The target is a CdiI immunity protein domain-containing protein from Burkholderiales. The modelled site is mostly helical and combines acidic side chains with small nonpolar patches.

Target sequence: MPTIISKGQQQFPDLAAFIGGWFHQDFDIHGNSLEEVVAAFKAESDAALVAPLVDDIDAFLATGDEGMEERFQDIFRPDIIPTSFRPTTRAFLLAVREALVAGPG

Starting nanobody (VHH) sequence: EVQLVESGGGLVQPGGSLTLSCAASGFTFSDYRMAWYRQAPGKKRELVAFIKRNGNTLYMDSVKGRFTISRDNAKNSVYLQMNSLRAEDTAVYYCAAYEYGSPEPSWGQGTLVTVSS

Folding the sequences together gives this model.
Amino acid sequence: MPTIISKGQQQFPDLAAFIGGWFHQDFDIHGNSLEEVVAAFKAESDAALVAPLVDDIDAFLATGDEGMEERFQDIFRPDIIPTSFRPTTRAFLLAVREALVAGPG
Amino acid sequence: EVQLVESGGGLVQPGGSLTLSCAASGFTFSDYRMAWYRQAPGKKRELVAFIKRNGNTLYMDSVKGRFTISRDNAKNSVYLQMNSLRAEDTAVYYCAAYEYGSPEPSWGQGTLVTVSS
Repeated sequence: MPTIISKGQQQFPDLAAFIGGWFHQDFDIHGNSLEEVVAAFKAESDAALVAPLVDDIDAFLATGDEGMEERFQDIFRPDIIPTSFRPTTRAFLLAVREALVAGPG
Repeated sequence: EVQLVESGGGLVQPGGSLTLSCAASGFTFSDYRMAWYRQAPGKKRELVAFIKRNGNTLYMDSVKGRFTISRDNAKNSVYLQMNSLRAEDTAVYYCAAYEYGSPEPSWGQGTLVTVSS
């Protein structure tokens, strides 16, 4: 079958890769909490990938709160709904962002 | 501290053009994501255009094809070229700078754009 590439995934490529690769239905392989999953990403990925991911999060959040849950689902088609971790998609993304920018251990 | 100064606003007729500029200081400009927002009377401030550090851009649907955001890292400036202006583009336009360590942008004071006959 031909590969389907959404226009929104082209606008947020690093966020799309992150959500698809680290927050899928087997996410507990990477950790038991949002923070543990992000820590695993940082430990296993090139450090240079963190800043572009934060850029995509900021760009997505900048599109506004209205309809954000639907917009997130349409663009990223995640296996695990962000509200499994936080009350809103915005709160989930802010928590991911905070964990990404936290200093190394 | 981050300082953002917008300029270039004014009165223009429908179908006209304007270029907004935002001069930035107090930070390493090339490390920042930059954006233009606007706020019409009685409405919430909304994103118009966003430009990432690598130059990739994002636009609200209503301005795609009419507005262009750009940055000049050597001049510490971000621009908004607005073409084919419409009455609904009337708003105060704000420059915003997104710092890596903070989820909240820094804001300029705004520049008024009025599109009217």

Numbering is sequential along each chain and follows no antibody scheme. At the start, the binder's CDR1 and CDR2 face the target helix carrying D55, D56 and D58, and CDR2 also reaches target Q11 and F12. CDR3 lies against target A51, V54 and the helix around R97.

All structures are computed, and calculation rather than measurement decides whether a swap strengthens binding, weakens it or leaves it alone. Each mutant is made from and compared with the incumbent, the best design so far.

## Mutant 1: K52F

K52F in CDR2 is expected to reduce affinity sharply. The lysine forms a salt bridge with target D56 and a hydrogen bond to the backbone of target Q11. Phenylalanine can supply neither, which may be why the mutant cannot be placed reliably on the target. The starting design remains the incumbent.

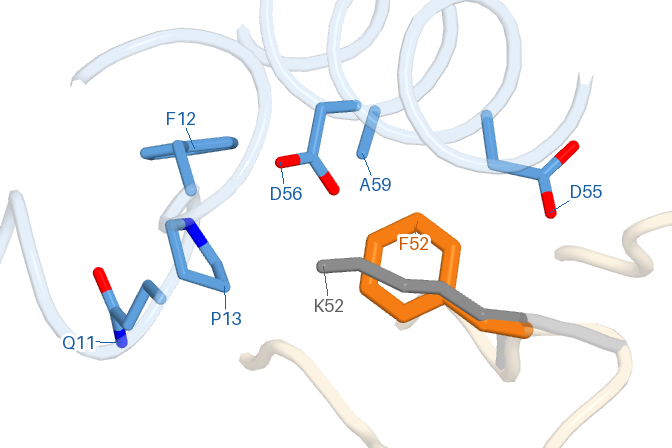
K52F is overlaid on the earlier design's pose, with the old side chain gray, the new one orange and target residues, including Q11 and D56, blue. Only one of the repeated predictions is pictured each time, with dashes for its possible hydrogen bonds; the text counts only contacts that most of the models share.

## Mutant 2: L58V

L58V in CDR2 gives a better predicted binder and becomes the incumbent. Valine keeps leucine's contacts with target Q11 and F12 but gives up target A59. Elsewhere, binder K52 now rests against target D55, and binder Y59 gains a backbone hydrogen bond to target Q11. The shorter side chain may let CDR2 settle closer.

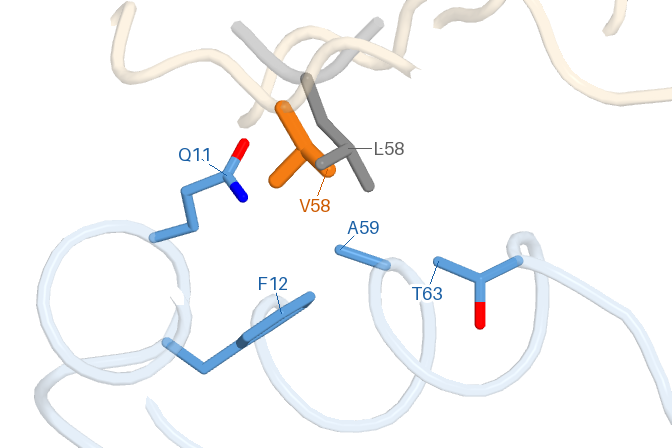
L58V is shown beside target Q11, F12, A59 and T63.

## Mutant 3: E99D

The calculation favors E99D in CDR3, and the swap is carried forward. The side chain keeps its charge and shortens by one carbon. Both residues only graze target R97, so the contacts do not explain the gain.

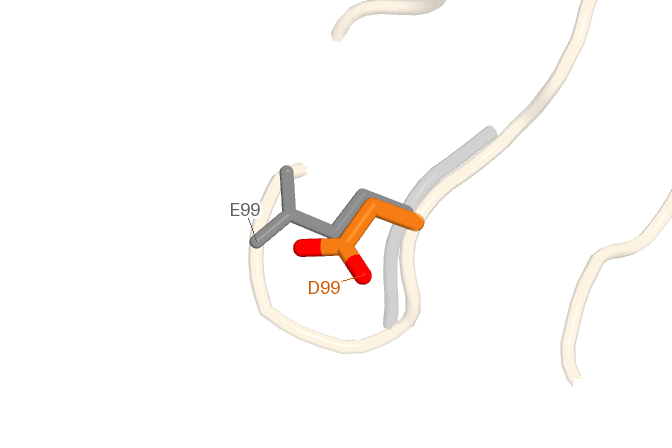
E99D is shown with no target residue near enough to draw.

## Mutant 4: G101Y

G101Y in CDR3 leaves predicted affinity about the same and is not kept. Glycine lies at the fringe of target R97, whereas tyrosine rests against target V101, and binder Y98 gains contact with target D58. Added contact alone is evidently not enough.

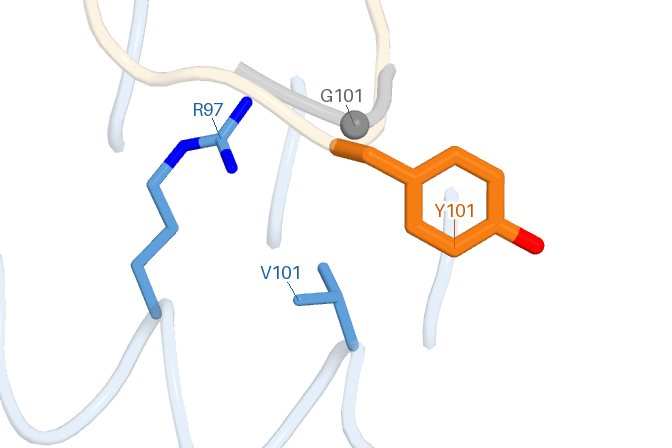
G101Y appears with target R97 and V101.

## Mutant 5: F50L

F50L in CDR2 makes a far poorer predicted binder and is dropped. The phenylalanine ring lies across target D58, A59 and A62, while the leucine mutant has no dependable modelled position. Alanines leave a shallow helix surface, which a broad ring probably covers better than a smaller, branched chain.

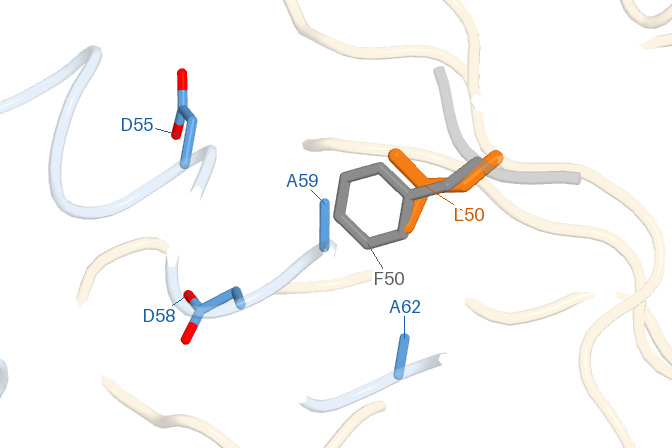
F50L is drawn with target D55, D58, A59 and A62.

## Mutant 6: Y100F

Y100F in CDR3 is disfavored by the calculation, so tyrosine stays. Either ring sits against target A51, V54 and V101, and the backbone hydrogen bond to target R97 persists. The hydroxyl appears to matter, although the contacts do not show why.

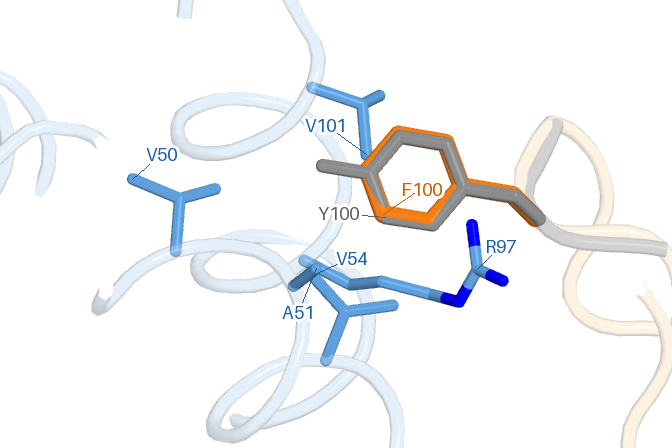
Y100F is shown among target A51, V54, R97 and V101.

## Mutant 7: R33N

R33N in CDR1 is expected to enhance affinity and joins the incumbent. Arginine forms salt bridges with target D55 and D58 but also sits near the positive target R97. Asparagine stays against D55 and hydrogen-bonds to it, while binder Y98 gains contact with target D58. Relief from charge repulsion and crowding may outweigh the lost salt bridges.

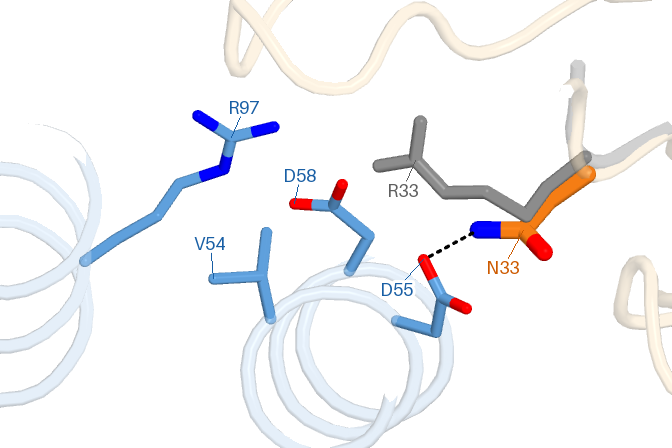
R33N appears beside target V54, D55, D58 and R97.

## Mutant 8: F50Y

The calculation strongly disfavors F50Y in CDR2, and phenylalanine is retained. Tyrosine still covers target D58, A59 and A62, but binder Y98 loses its contact with D58. The added hydroxyl may be hard to accommodate. Together with F50L, this suggests a close fit for an unsubstituted ring.

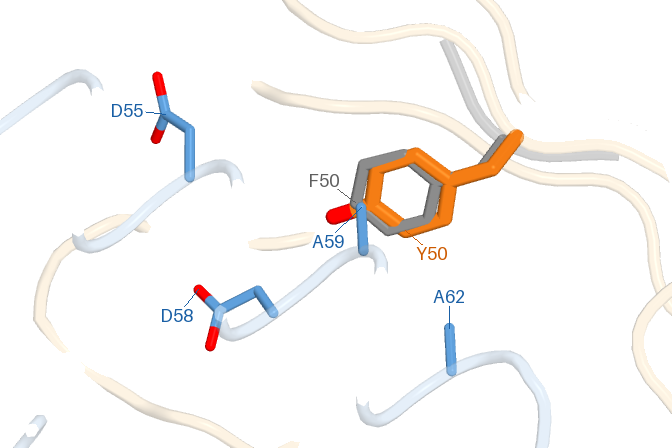
F50Y is shown against target D55, D58, A59 and A62.

## Mutant 9: K52H

K52H in CDR2 yields a much poorer predicted binder and is discarded. Histidine touches target D55 and D56 but lacks lysine's salt bridge to D56 and hydrogen bond to the target Q11 backbone. It is probably too short and too weakly charged to replace them.

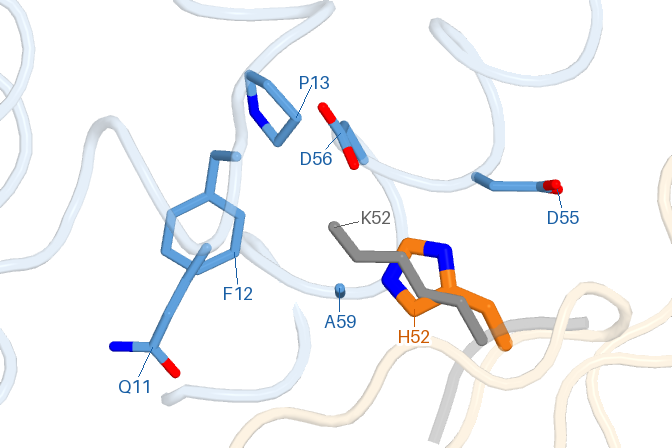
K52H is drawn with target Q11, D55 and D56.

## Mutant 10: N56L

Predicted affinity is essentially unchanged by N56L in CDR2, and the incumbent stands. Asparagine brushes target Q10, while leucine leans on target P13. The new nonpolar contact brings no evident advantage.

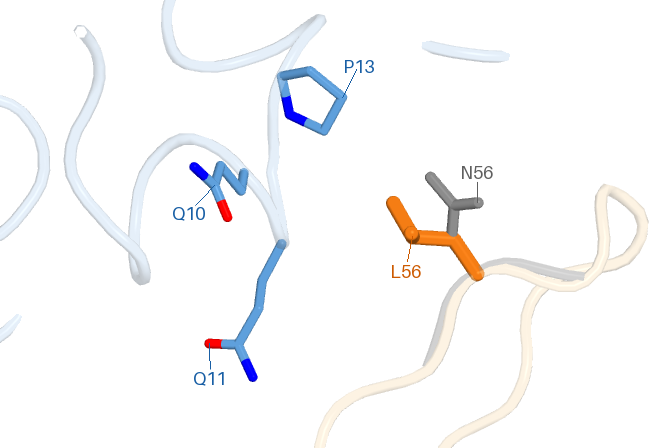
N56L appears near target Q10, Q11 and P13.

## Mutant 11: T57N

T57N in CDR2 is neutral in the calculation and is not adopted. Both small polar residues make only glancing contact with target Q11, so there is probably little to gain or lose.

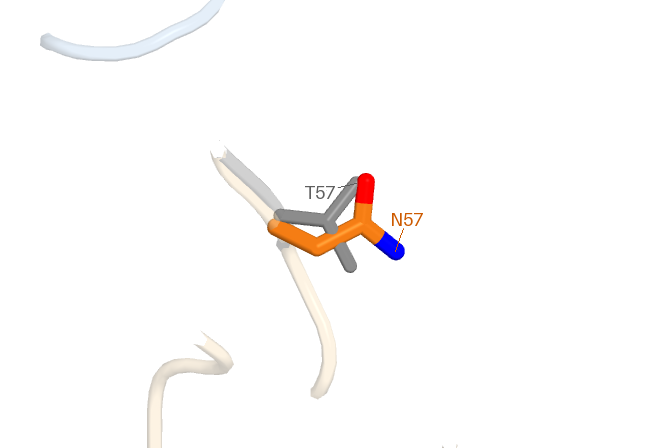
T57N is shown without target residues, none being close enough to draw.

## Mutant 12: E104D

E104D in CDR3 gives a comparable predicted binder, and glutamate stays. Although E104 forms a salt bridge with target R90 in the starting design, it has no consistent target contact in the incumbent. The shorter aspartate has none either.

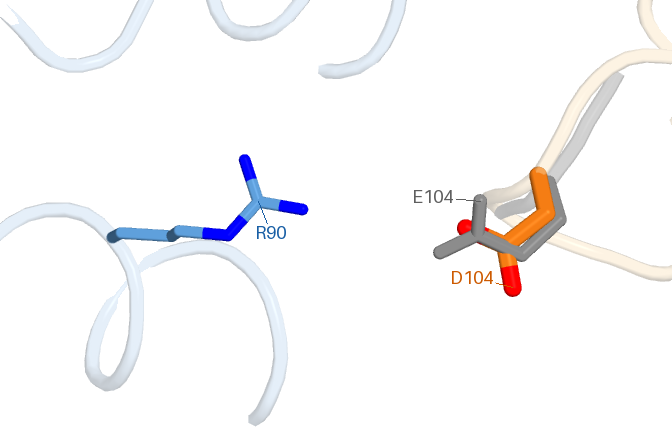
E104D is drawn with target R90.

## Mutant 13: Y59M

Y59M in CDR2 is expected to leave affinity much as it is and is set aside. Tyrosine at this stage only skims target Q11, as does methionine, which suggests that the ring adds little to the interface.

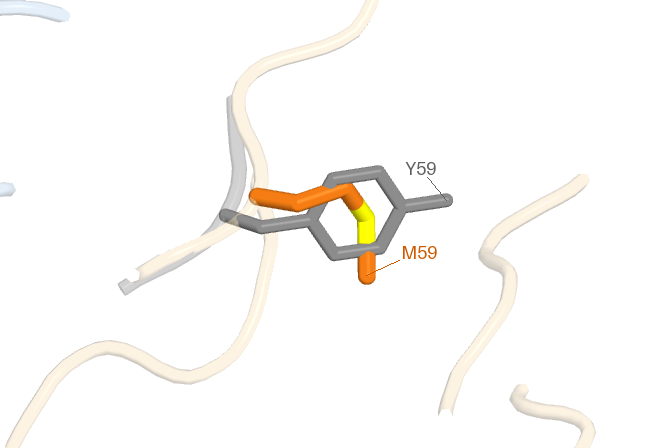
Y59M appears with no target residue within drawing distance.

## Mutant 14: K52N

K52N in CDR2 is expected to reduce affinity greatly, so lysine remains. Asparagine touches target D55 but loses the links to target D56 and Q11. A new hydrogen bond from binder Y37 to the target A62 backbone does not compensate. As with phenylalanine and histidine, the likely deficit is a positive charge on a long, flexible chain.

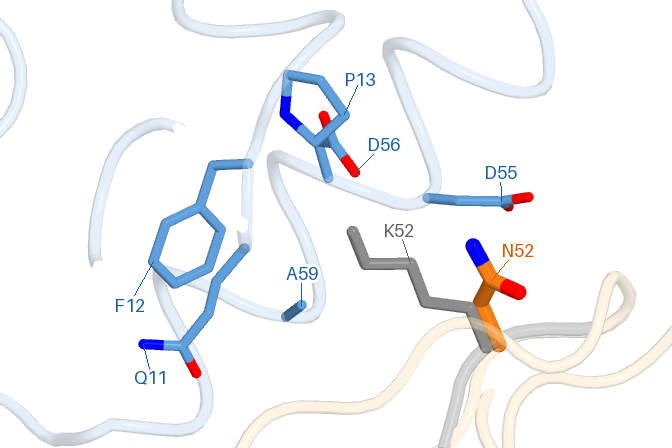
K52N is shown near target Q11, D55 and D56.

## Mutant 15: R53S

R53S in CDR2 produces a poorer predicted binder and is not kept. Arginine forms a salt bridge with target D55, which the short, neutral serine scarcely reaches. Losing that charge pair is the probable cost.

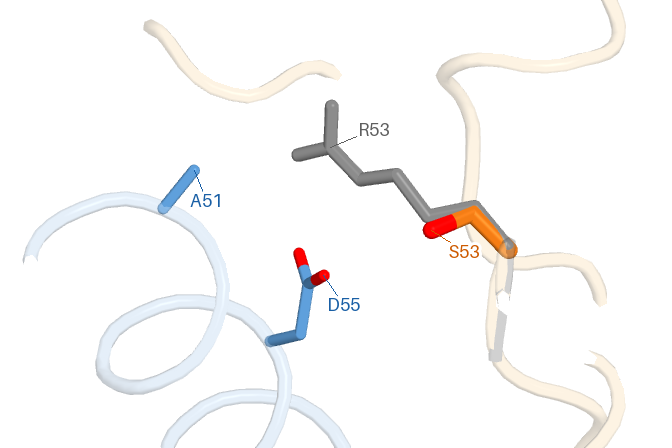
R53S appears beside target A51 and D55.

## Mutant 16: V58Y

The calculation disfavors V58Y in CDR2, and valine stays. Tyrosine preserves the contacts with target Q11 and F12 and extends to target T63. Despite that reach, its bulk may keep CDR2 from seating as well.

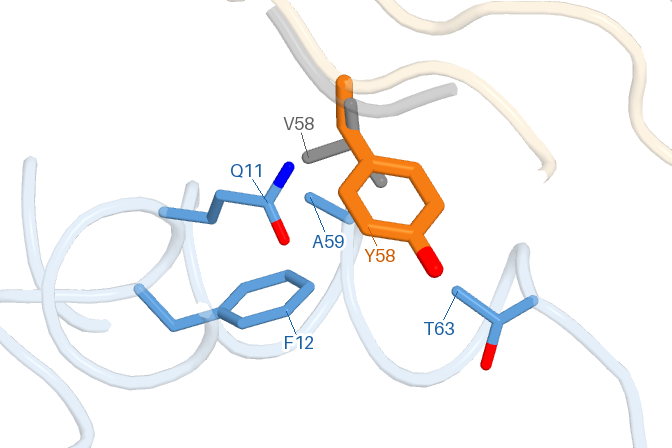
V58Y is drawn among target Q11, F12, A59 and T63.

## Mutant 17: N33I

N33I in CDR1 is heavily disfavored by the calculation and is dropped. Isoleucine still touches target D55 but cannot make asparagine's hydrogen bond, and binder Y98 loses contact with target D58. A branched nonpolar group probably suits this acidic surface poorly.

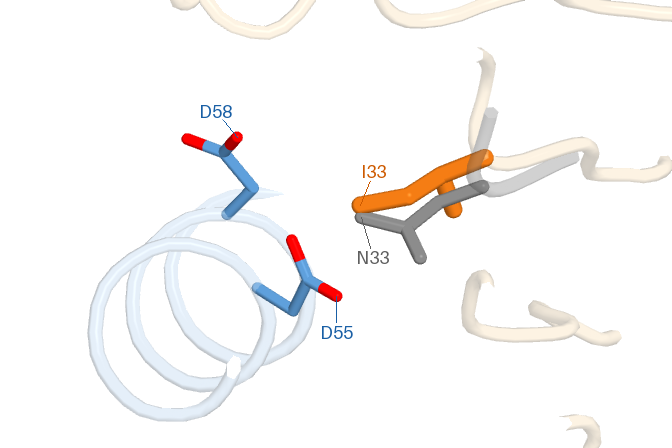
N33I is shown with target D55 and D58.

## Mutant 18: V58L

V58L, which restores the starting CDR2 residue, leaves predicted affinity about level, so valine is retained. Both residues contact target Q11 and F12. Valine's earlier advantage does not reappear now that binder D99 and N33 are present, so it may depend on the surrounding sequence.

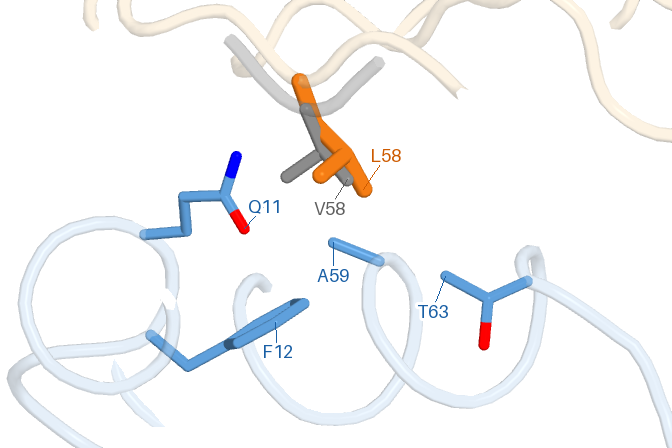
V58L appears beside target Q11, F12, A59 and T63.

## Mutant 19: S102Y

The calculation is indifferent to S102Y in CDR3, and the incumbent is unchanged. Serine and tyrosine both hydrogen-bond to target R97 through the backbone, which plausibly explains why the larger side chain matters little.

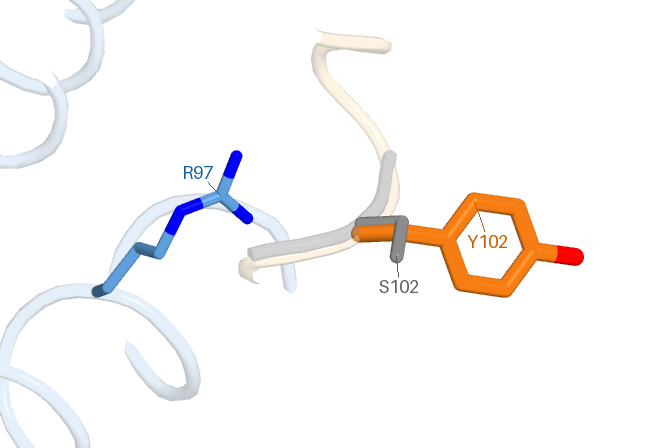
S102Y is drawn with target R97.

## The final design and what the target favors

The best design overall carries R33N/L58V/E99D. It is a far better predicted binder than the start, and its interface is modelled with confidence.

Final sequence: EVQLVESGGGLVQPGGSLTLSCAASGFTFSDYNMAWYRQAPGKKRELVAFIKRNGNTVYMDSVKGRFTISRDNAKNSVYLQMNSLRAEDTAVYYCAAYDYGSPEPSWGQGTLVTVSS

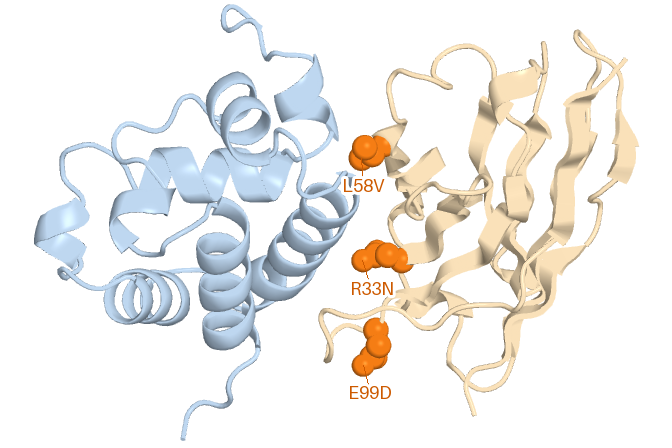
The whole final complex shows the target in pale blue, the binder in pale orange and the side chains that differ from the start as orange spheres.

Along the target's acidic helix, the predictions favor positive charge at particular binder positions. K52 links target D56 to the target Q11 backbone, and binder R53 pairs with target D55. At binder position 33, near target R97, they prefer a compact, neutral hydrogen-bonding residue, asparagine.

For the nonpolar patches, they favor binder F50 over target A59 and A62, valine or leucine at binder position 58 beside target F12, and binder Y100 against target A51, V54 and V101. CDR3 holds target R97 through backbone hydrogen bonds, with aspartate preferred to glutamate at binder position 99 for unclear reasons. The swaps tried at binder positions 56, 57, 59, 101, 102 and 104 make little difference.

In the binder, the predictions argue against shortening R53 to serine, removing the Y100 hydroxyl or placing a bulky ring at position 58. They argue most strongly against replacing K52, altering the F50 ring or putting a branched nonpolar side chain at position 33.